# Designing a minibinder for a MerR regulator

The target is a DNA-binding transcriptional MerR regulator from Streptosporangiales.

Target sequence: MRISELSTASGVPIPTIKYYLREGLLPAGVQTSATRAEYGESHLRRLRLIRALLEVGRLSIASIRRVLAAVDDEGLSMHRVLGTAHYAIAPPVEPPPPGERWRRARAEVDALIDDLGWRIDPEAPTRDELAHAVLALDRLGMPATGEALRPYAETAARLVAEHEIGTIPVGGSREAAVEALVLGTVLHGRILDVMRRLAHESVSAVTFGPAGENGPTGESGGPASEGDGPAGDGGGPVGGGGGPVGGGGGQSA

Starting binder: MKFSEILKELLDFAKELADKGDLKAHNNFIAYESFLEYFDDVEIDEENEEEYKEYFKENFPDYSYDDFMYDVSILRERYNESQR

Backbone model:
Amino acid sequence: MRISELSTASGVPIPTIKYYLREGLLPAGVQTSATRAEYGESHLRRLRLIRALLEVGRLSIASIRRVLAAVDDEGLSMHRVLGTAHYAIAPPVEPPPPGERWRRARAEVDALIDDLGWRIDPEAPTRDELAHAVLALDRLGMPATGEALRPYAETAARLVAEHEIGTIPVGGSREAAVEALVLGTVLHGRILDVMRRLAHESVSAVTFGPAGENGPTGESGGPASEGDGPAGDGGGPVGGGGGPVGGGGGQSA
Amino acid sequence: MKFSEILKELLDFAKELADKGDLKAHNNFIAYESFLEYFDDVEIDEENEEEYKEYFKENFPDYSYDDFMYDVSILRERYNESQR
């Protein structure tokens, strides 16, 4: 297809496509004459991936270049390609601070990963990322052990295995797999963050609310029996505005 | 100051924001660079609006000259705030 058809099919403006060609993010088309190049489905897949990395992943062009290099490296397994994209959509990880508290925090993370039987690259930046959270808990005198973290690990593993990993296309292109991973990770992460804030609001109302909070509608026959509890019964969140928990992209609402 | 001089100043600012992952600034940077490349050897002037409108119609089907001018005004305001 011509560049104008590629632009229409991808939704990417022609000058943007030309920029990506200049920067080497998009491979050259096949020359059909001295002044014309033809583009194919591989170019369309590449442009869709670049859009996902920019619009959803919020990656810089430098980070996009690293992900695309991994996609193009035939020596990398699909697992390694997907891992590169995963690490690229996360915020930069602070360097390990010196000292015994850091060594303990990192050891707790590594021990938890081993105890769960998880197959995680020893050099994965996510090990340090989690260790910084553990260190912060430790400095605040909060539980910072593998036991304290295990509910979060088991919940995350269940969500990924049961609801998320199956959204990645089997037997598709590397671009399609990375696109699906980035969209799924970012969007499901956003959903989980918001759902946790909704759950906090609901649990707070039950735990700390006035006795008989459903009393205005009938104390003895309250609308909630077991398993009830729509969080959005029309009240503005009370205390649910506890500071946002850092996910990618600083989504505080 | 001339419109082309405004765009050249904003080009660097847009690129800086785009390098930090700002999608709007990324799109603005490309539009400013492309516009200046096409019209850079001619004084940029509002009297030539029909040429500018046709340029955007041909190269940016979902992004008009009016959208471009609005975005310039918004980014210029952000730039001025960053200098305080």

All structures and binding outcomes here are computed predictions, and none has been measured.

## Helix 2 and neighbouring sites

Problem: Briefly, what is L23A predicted to do to binding?

Solution: Improve it. In helix 2 of the binder, Leu23 rests against target Leu54 and Glu55, and the smaller Ala23 keeps both partners, so the contacts alone do not explain the gain. This mutant becomes the parent sequence, the basis for further edits and comparisons.

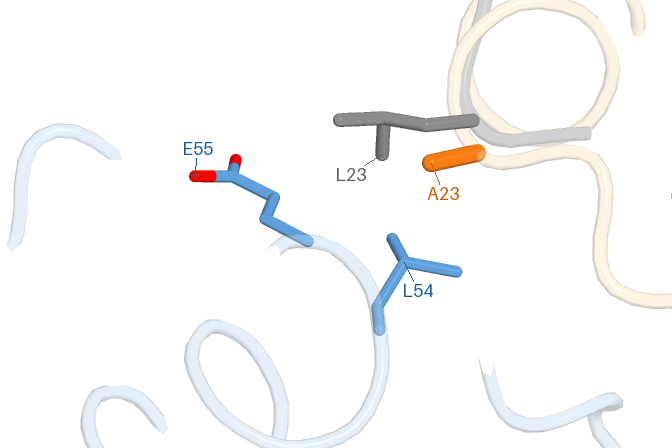
L23A beside target Leu54 and Glu55, with the old side chain in gray, the new one in orange and target residues in blue. In every panel, a dashed line is a polar contact in that particular model; a bond that most other predictions lack is treated as absent in the text.

Problem: After S34Y, how well is this binder expected to bind?

Solution: Probably far less well than before. Binder Ser34, in helix 2, lies against target Pro15. With tyrosine there, the binder cannot be placed reliably on the target, perhaps because the ring is too large for the space. Ser34 stays.

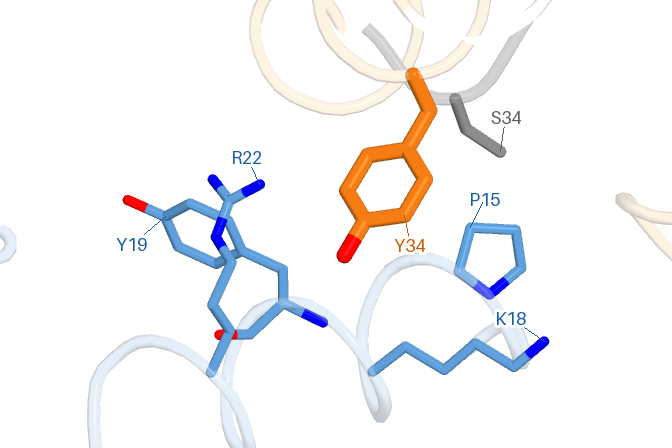
S34Y with target Pro15, Lys18, Tyr19 and Arg22.

Problem: Would the P61D mutant be predicted to bind more weakly than the parent sequence, or more strongly?

Solution: More weakly, most likely. Pro61, in a binder loop, sits against target Pro13, whereas Asp61 only grazes target Thr8. A charged carboxylate seems a poor replacement for a nonpolar contact, and the edit is dropped.

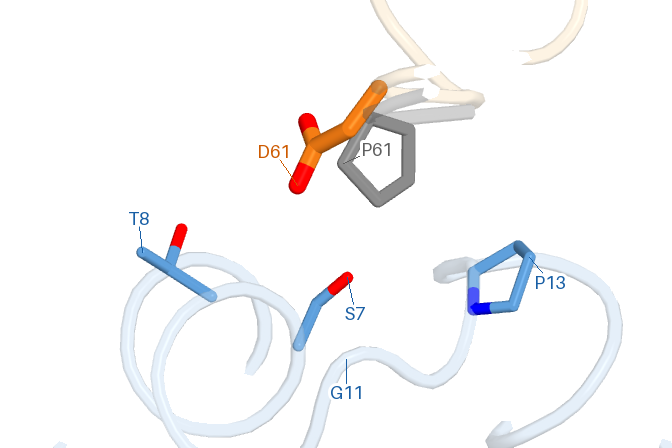
P61D with target Ser7, Thr8, Gly11 and Pro13.

Problem: Should I expect K20Q/L36K to boost binding?

Solution: No, expect a decline. Binder Lys20, in helix 1, has no lasting contact with the target, and Gln20 merely brushes target Ser60. Binder position 36, in helix 2, makes no consistent contact as either leucine or lysine. The contacts leave the decline unexplained, and neither edit is kept.

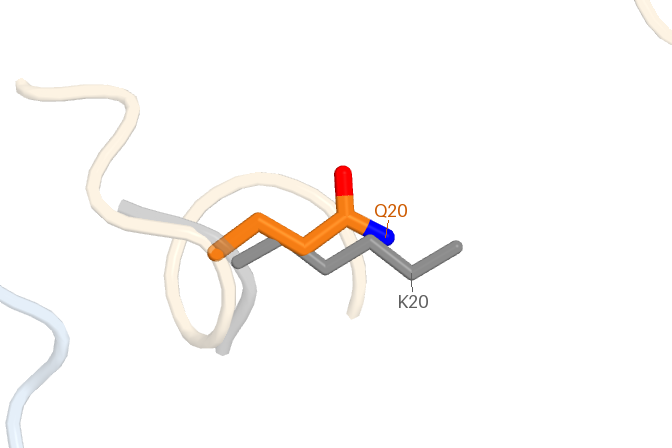
K20Q, with no target residue near enough to be drawn.

## Helices 1 and 3 and their surroundings

Problem: Briefly, how does A18G affect predicted binding?

Solution: It improves it. Ala18, in binder helix 1, skims target Ser60, and Gly18 skims target Ile61. The more telling change is next door, where binder Asp19 gains a backbone-to-backbone hydrogen bond with target Ile61. Removing the methyl group may let the two main chains come together. A18G joins L23A in the parent sequence.

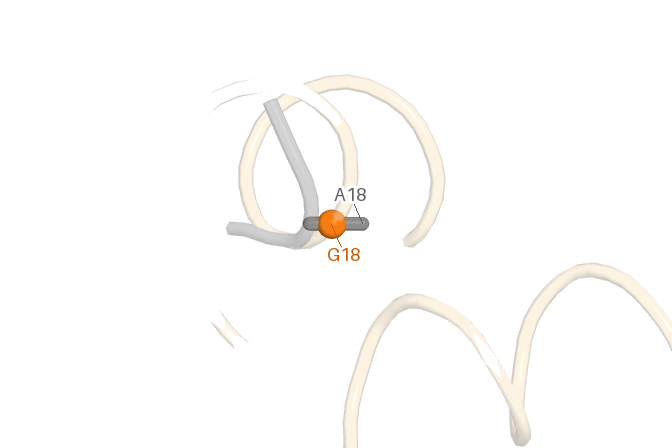
A18G, with no target residue within drawing range.

Problem: After A23N/N59W, how well is this binder expected to bind?

Solution: Probably much less well. Binder Asn23 meets target Leu54 and Glu55, as alanine does. In binder helix 3, Asn59 lies against target Pro15 and forms a main-chain hydrogen bond with target Ile14. Trp59 touches both but loses the bond, and binder Ile30 loses contact with target Pro15. The bulky indole may disturb this patch, though the two edits' effects cannot be separated. Both are discarded.

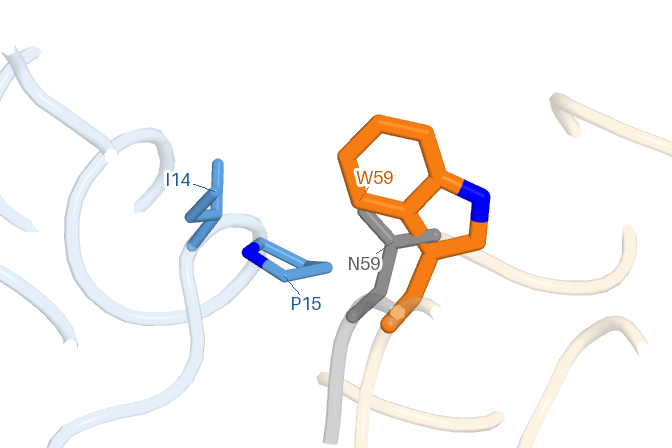
N59W beside target Ile14 and Pro15.

Problem: Would the Y55N mutant be predicted to bind more weakly than the parent sequence, or more strongly?

Solution: Much more weakly, most likely. Binder Tyr55, in helix 3, has only a glancing contact with target Pro15, and Asn55 has no persistent one. So small a loss hardly accounts for the result; the ring may instead support the binder's own structure. Tyr55 stays.

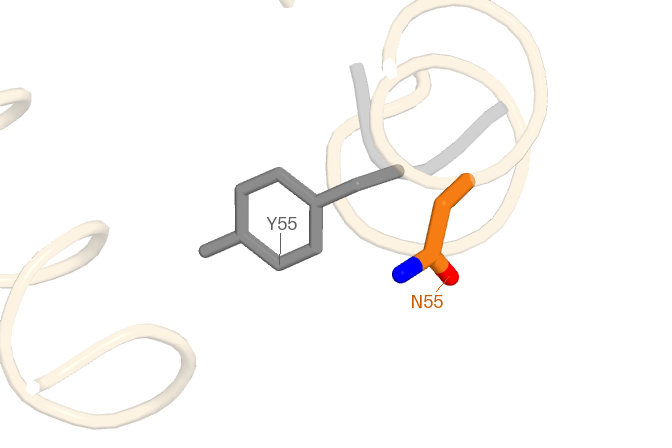
Y55N, with the old binder laid onto the new pose and no target residue close enough to be drawn.

Problem: Should I expect A23W to boost binding?

Solution: No, expect essentially no change. Binder Trp23 keeps alanine's contacts with target Leu54 and Glu55 and also reaches target Arg58. The site evidently has room for a large ring, so alanine's advantage over leucine is unlikely to be a simple matter of size. The parent sequence keeps Ala23.

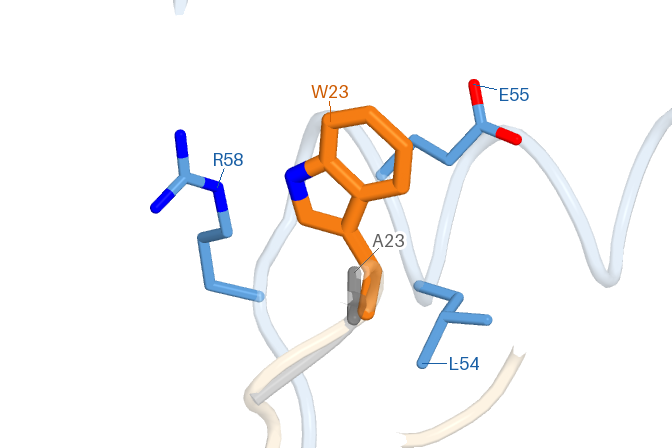
A23W with target Leu54, Glu55 and Arg58.

Problem: Briefly, what is F60W/N80E predicted to do to binding?

Solution: Little or nothing. Phe60, in a binder loop, lies against target Pro13 and Pro15, and Trp60 does the same. Aromatic faces generally pair well with proline rings, which may be why either serves. Binder position 80, in helix 4, has no regular target contact before or after. Neither edit is carried forward.

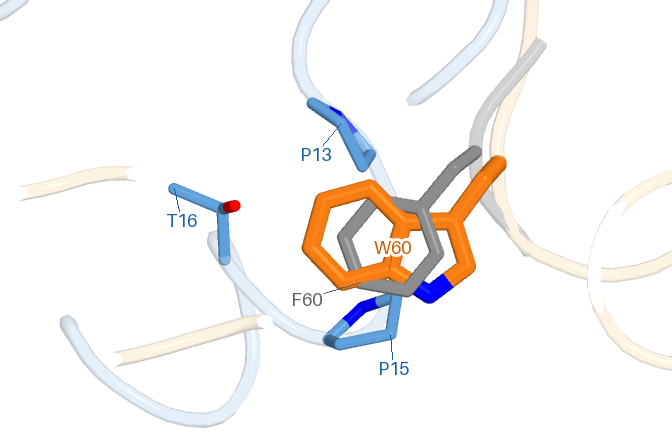
F60W with target Pro13, Pro15 and Thr16.

## The faces of helices 2 and 3

Problem: After I30Y, how well is this binder expected to bind?

Solution: Probably far less well than before. Ile30, in binder helix 2, nestles among target Pro15, Thr16 and Tyr19. The tyrosine mutant has no dependable binding arrangement, which suggests that this spot suits a compact hydrophobic side chain better than a long ring tipped with a hydroxyl. Ile30 stays.

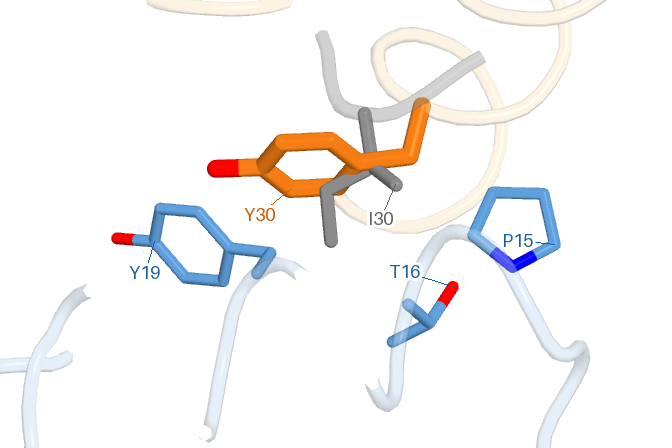
I30Y with target Pro15, Thr16 and Tyr19.

Problem: Would the E33F mutant be predicted to bind more weakly than the parent sequence, or more strongly?

Solution: More weakly, most likely. Glu33, in binder helix 2, forms a salt bridge with target Arg22. Phe33 leans on target Tyr19 and Arg22 but cannot pair with the charge, and binder Glu37 forms a bridge to that arginine instead. The new contacts apparently fail to make up for the original pairing, so Glu33 remains.

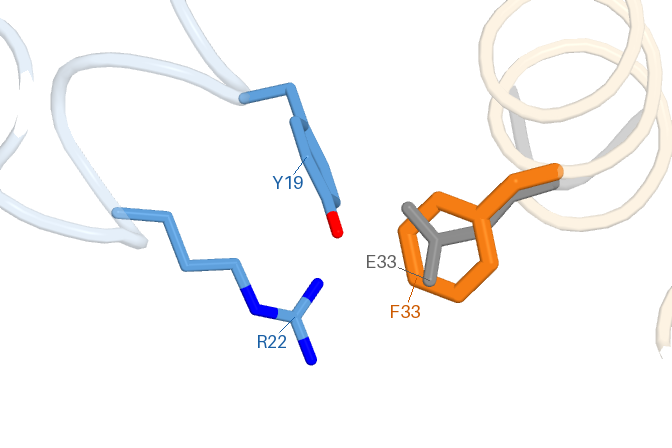
E33F beside target Tyr19 and Arg22.

Problem: Should I expect E58Q to boost binding?

Solution: No, expect it to stay about the same. Binder position 58, in helix 3, only brushes target Ile14, whether as glutamate or glutamine. The charge seems to matter little at this fringe of the interface, and the parent sequence is unchanged.

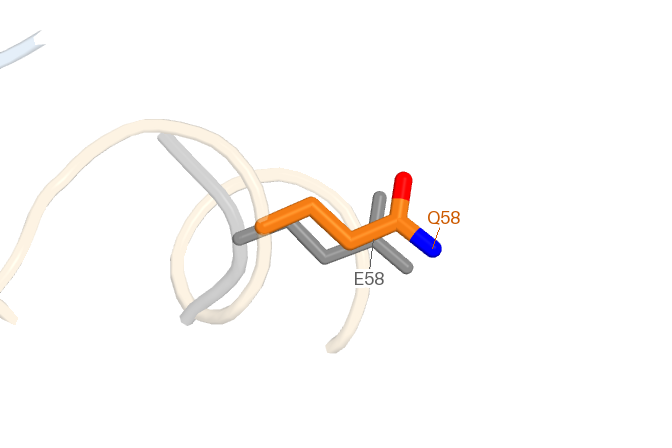
E58Q, with no target residue near enough to appear.

Problem: Briefly, how does G18A/N59Q affect predicted binding?

Solution: It impairs it. Binder Ala18 grazes target Ser60 and Ile61, and the backbone hydrogen bond from binder Asp19 to target Ile61 disappears. Binder Gln59 keeps the contact with target Pro15 but loses the backbone bond to target Ile14. Undoing A18G could explain the decline by itself, so the part played by N59Q is uncertain. Neither edit is kept.

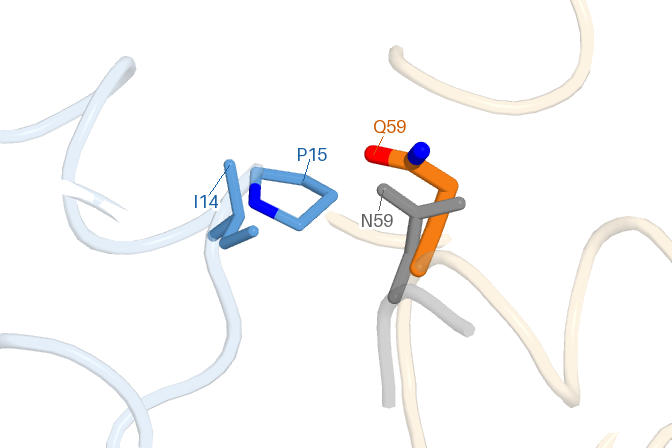
N59Q beside target Ile14 and Pro15.

## The loops and adjoining helices

Problem: After N27D/P61L, how well is this binder expected to bind?

Solution: Probably better than before. Asn27, in binder helix 2, has no lasting target contact, while Asp27 forms a salt bridge with target Arg51, although it also sits near the like charge of target Glu55. Binder Pro61 has no steady contact in the current parent sequence, but Leu61 spreads across target Ser7, Gly11, Val12 and Pro13. Either the charge pair or the added packing could be responsible, or both. Both edits enter the parent sequence.

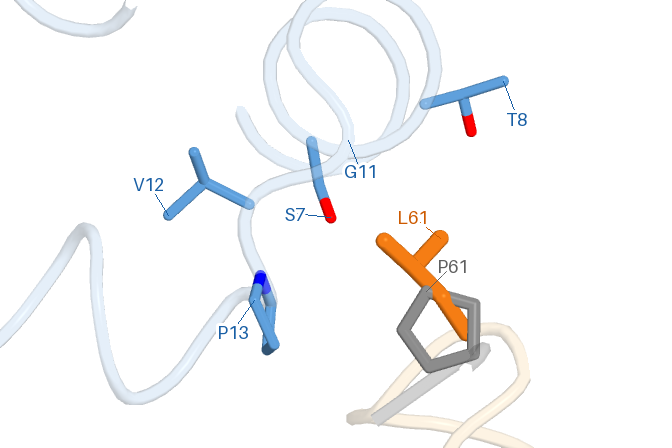
P61L with target Ser7, Thr8, Gly11, Val12 and Pro13.

Problem: Would the G21K/F29Y mutant be predicted to bind more weakly than the parent sequence, or more strongly?

Solution: Far more weakly, most likely. Gly21, in a binder loop, lightly touches target Leu54, Arg58, Leu59 and Ser60; Lys21 presses against target Arg58 and Ser60. In binder helix 2, Tyr29 rests on target Tyr19 just as Phe29 does.

Binder His26 gains contact with target Ile61, but binder Asp19 loses both its hydrogen bond and its packing there, and binder Ala23 parts from target Glu55. A long, positive side chain beside an arginine may shift this end of the binder, though F29Y could also contribute. Both edits are dropped.

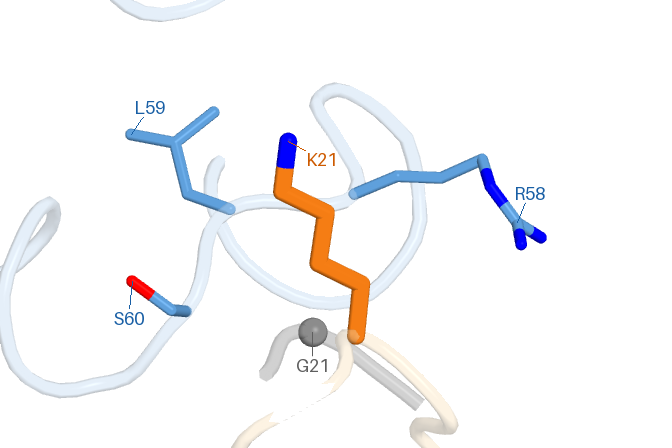
G21K with target Arg58, Leu59 and Ser60.

Problem: Should I expect F60Y to boost binding?

Solution: No, expect roughly no change. Binder Tyr60 covers target Pro13 and Pro15 as phenylalanine does, consistent with an aromatic ring being what matters. Binder Asp19 loses its packing against target Ile61, and binder Leu61 loses target Ser7 and Val12, without an evident net cost. Phe60 stays.

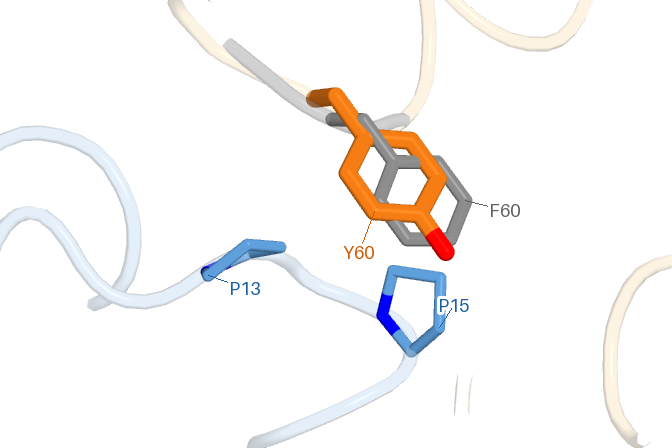
F60Y beside target Pro13 and Pro15.

Problem: Briefly, what is G18E predicted to do to binding?

Solution: Impair it. Binder Glu18 rests against target Ile61, which glycine only skims, and binder His26 gains contact there too. However, binder Asp19 loses its backbone bond and packing with that isoleucine, and binder Leu61 loses target Ser7. As with alanine, a side chain at position 18 seems to obstruct the main-chain pairing. Gly18 stays.

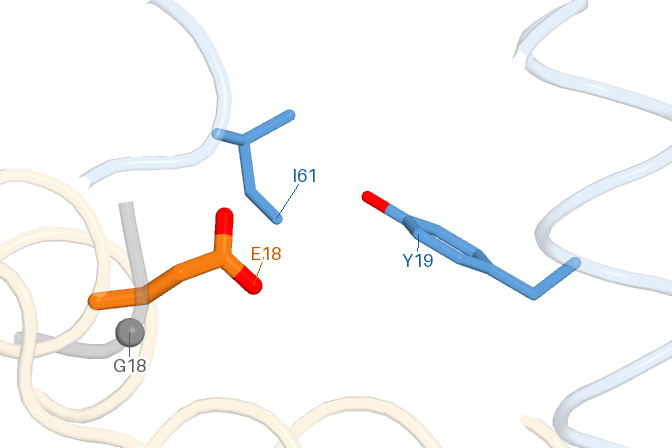
G18E with target Tyr19 and Ile61.

Problem: After F60L, how well is this binder expected to bind?

Solution: Probably much less well than before. Binder Phe60 lies against target Pro13 and Pro15, but the leucine mutant cannot be positioned on the target with confidence. Since tyrosine and tryptophan are tolerated, the site appears to need a flat aromatic face, with hydrophobicity alone being insufficient. The edit is discarded.

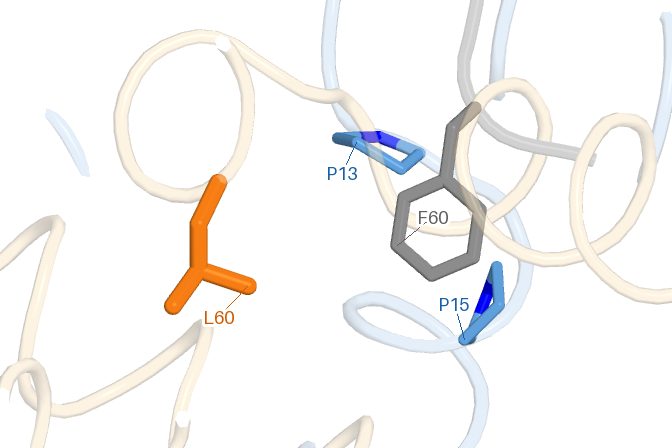
F60L with target Pro13 and Pro15, the mutant laid onto the earlier design's pose.

## The whole interface

The best design overall carries A18G/L23A/N27D/P61L. It is predicted to bind far better than the starting binder, and its interface is modelled with confidence.

Final binder: MKFSEILKELLDFAKELGDKGDAKAHDNFIAYESFLEYFDDVEIDEENEEEYKEYFKENFLDYSYDDFMYDVSILRERYNESQR

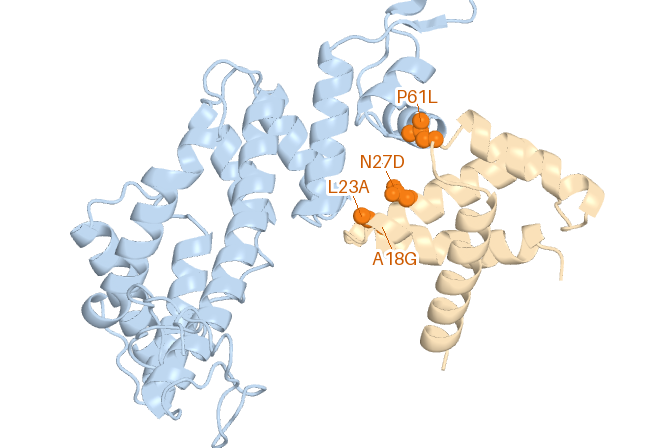
The whole final complex, with the target in pale blue, the binder in pale orange and the side chains that differ from the start as orange spheres.

Around target Pro13 and Pro15, the predictions favor an aromatic ring at binder position 60, compact hydrophobic Ile30 and small Ser34. They also favor keeping binder Tyr55 and support retaining binder Asn59, whose backbone bonds to target Ile14. Binder Phe29 and His26 rest on target Tyr19, with His26 also hydrogen-bonding to target Tyr20, though neither is tested alone.

Near target Ile61, the predictions favor glycine at binder position 18, which appears to allow the backbone bond from binder Asp19. Against target Leu54 and Glu55, alanine or tryptophan serves at binder position 23. An acid at binder position 33 suits target Arg22. Binder Asp27, facing target Arg51, and binder Leu61, over the target's Gly11 to Pro13 loop, are favored as a pair.

In the binder, the predictions argue against tyrosine at 30 or 34, leucine at 60, asparagine at 55, phenylalanine at 33, aspartate at 61 and alanine or glutamate at 18. The combinations A23N/N59W, G21K/F29Y and K20Q/L36K are also disfavored, without the cost being traceable to a single edit.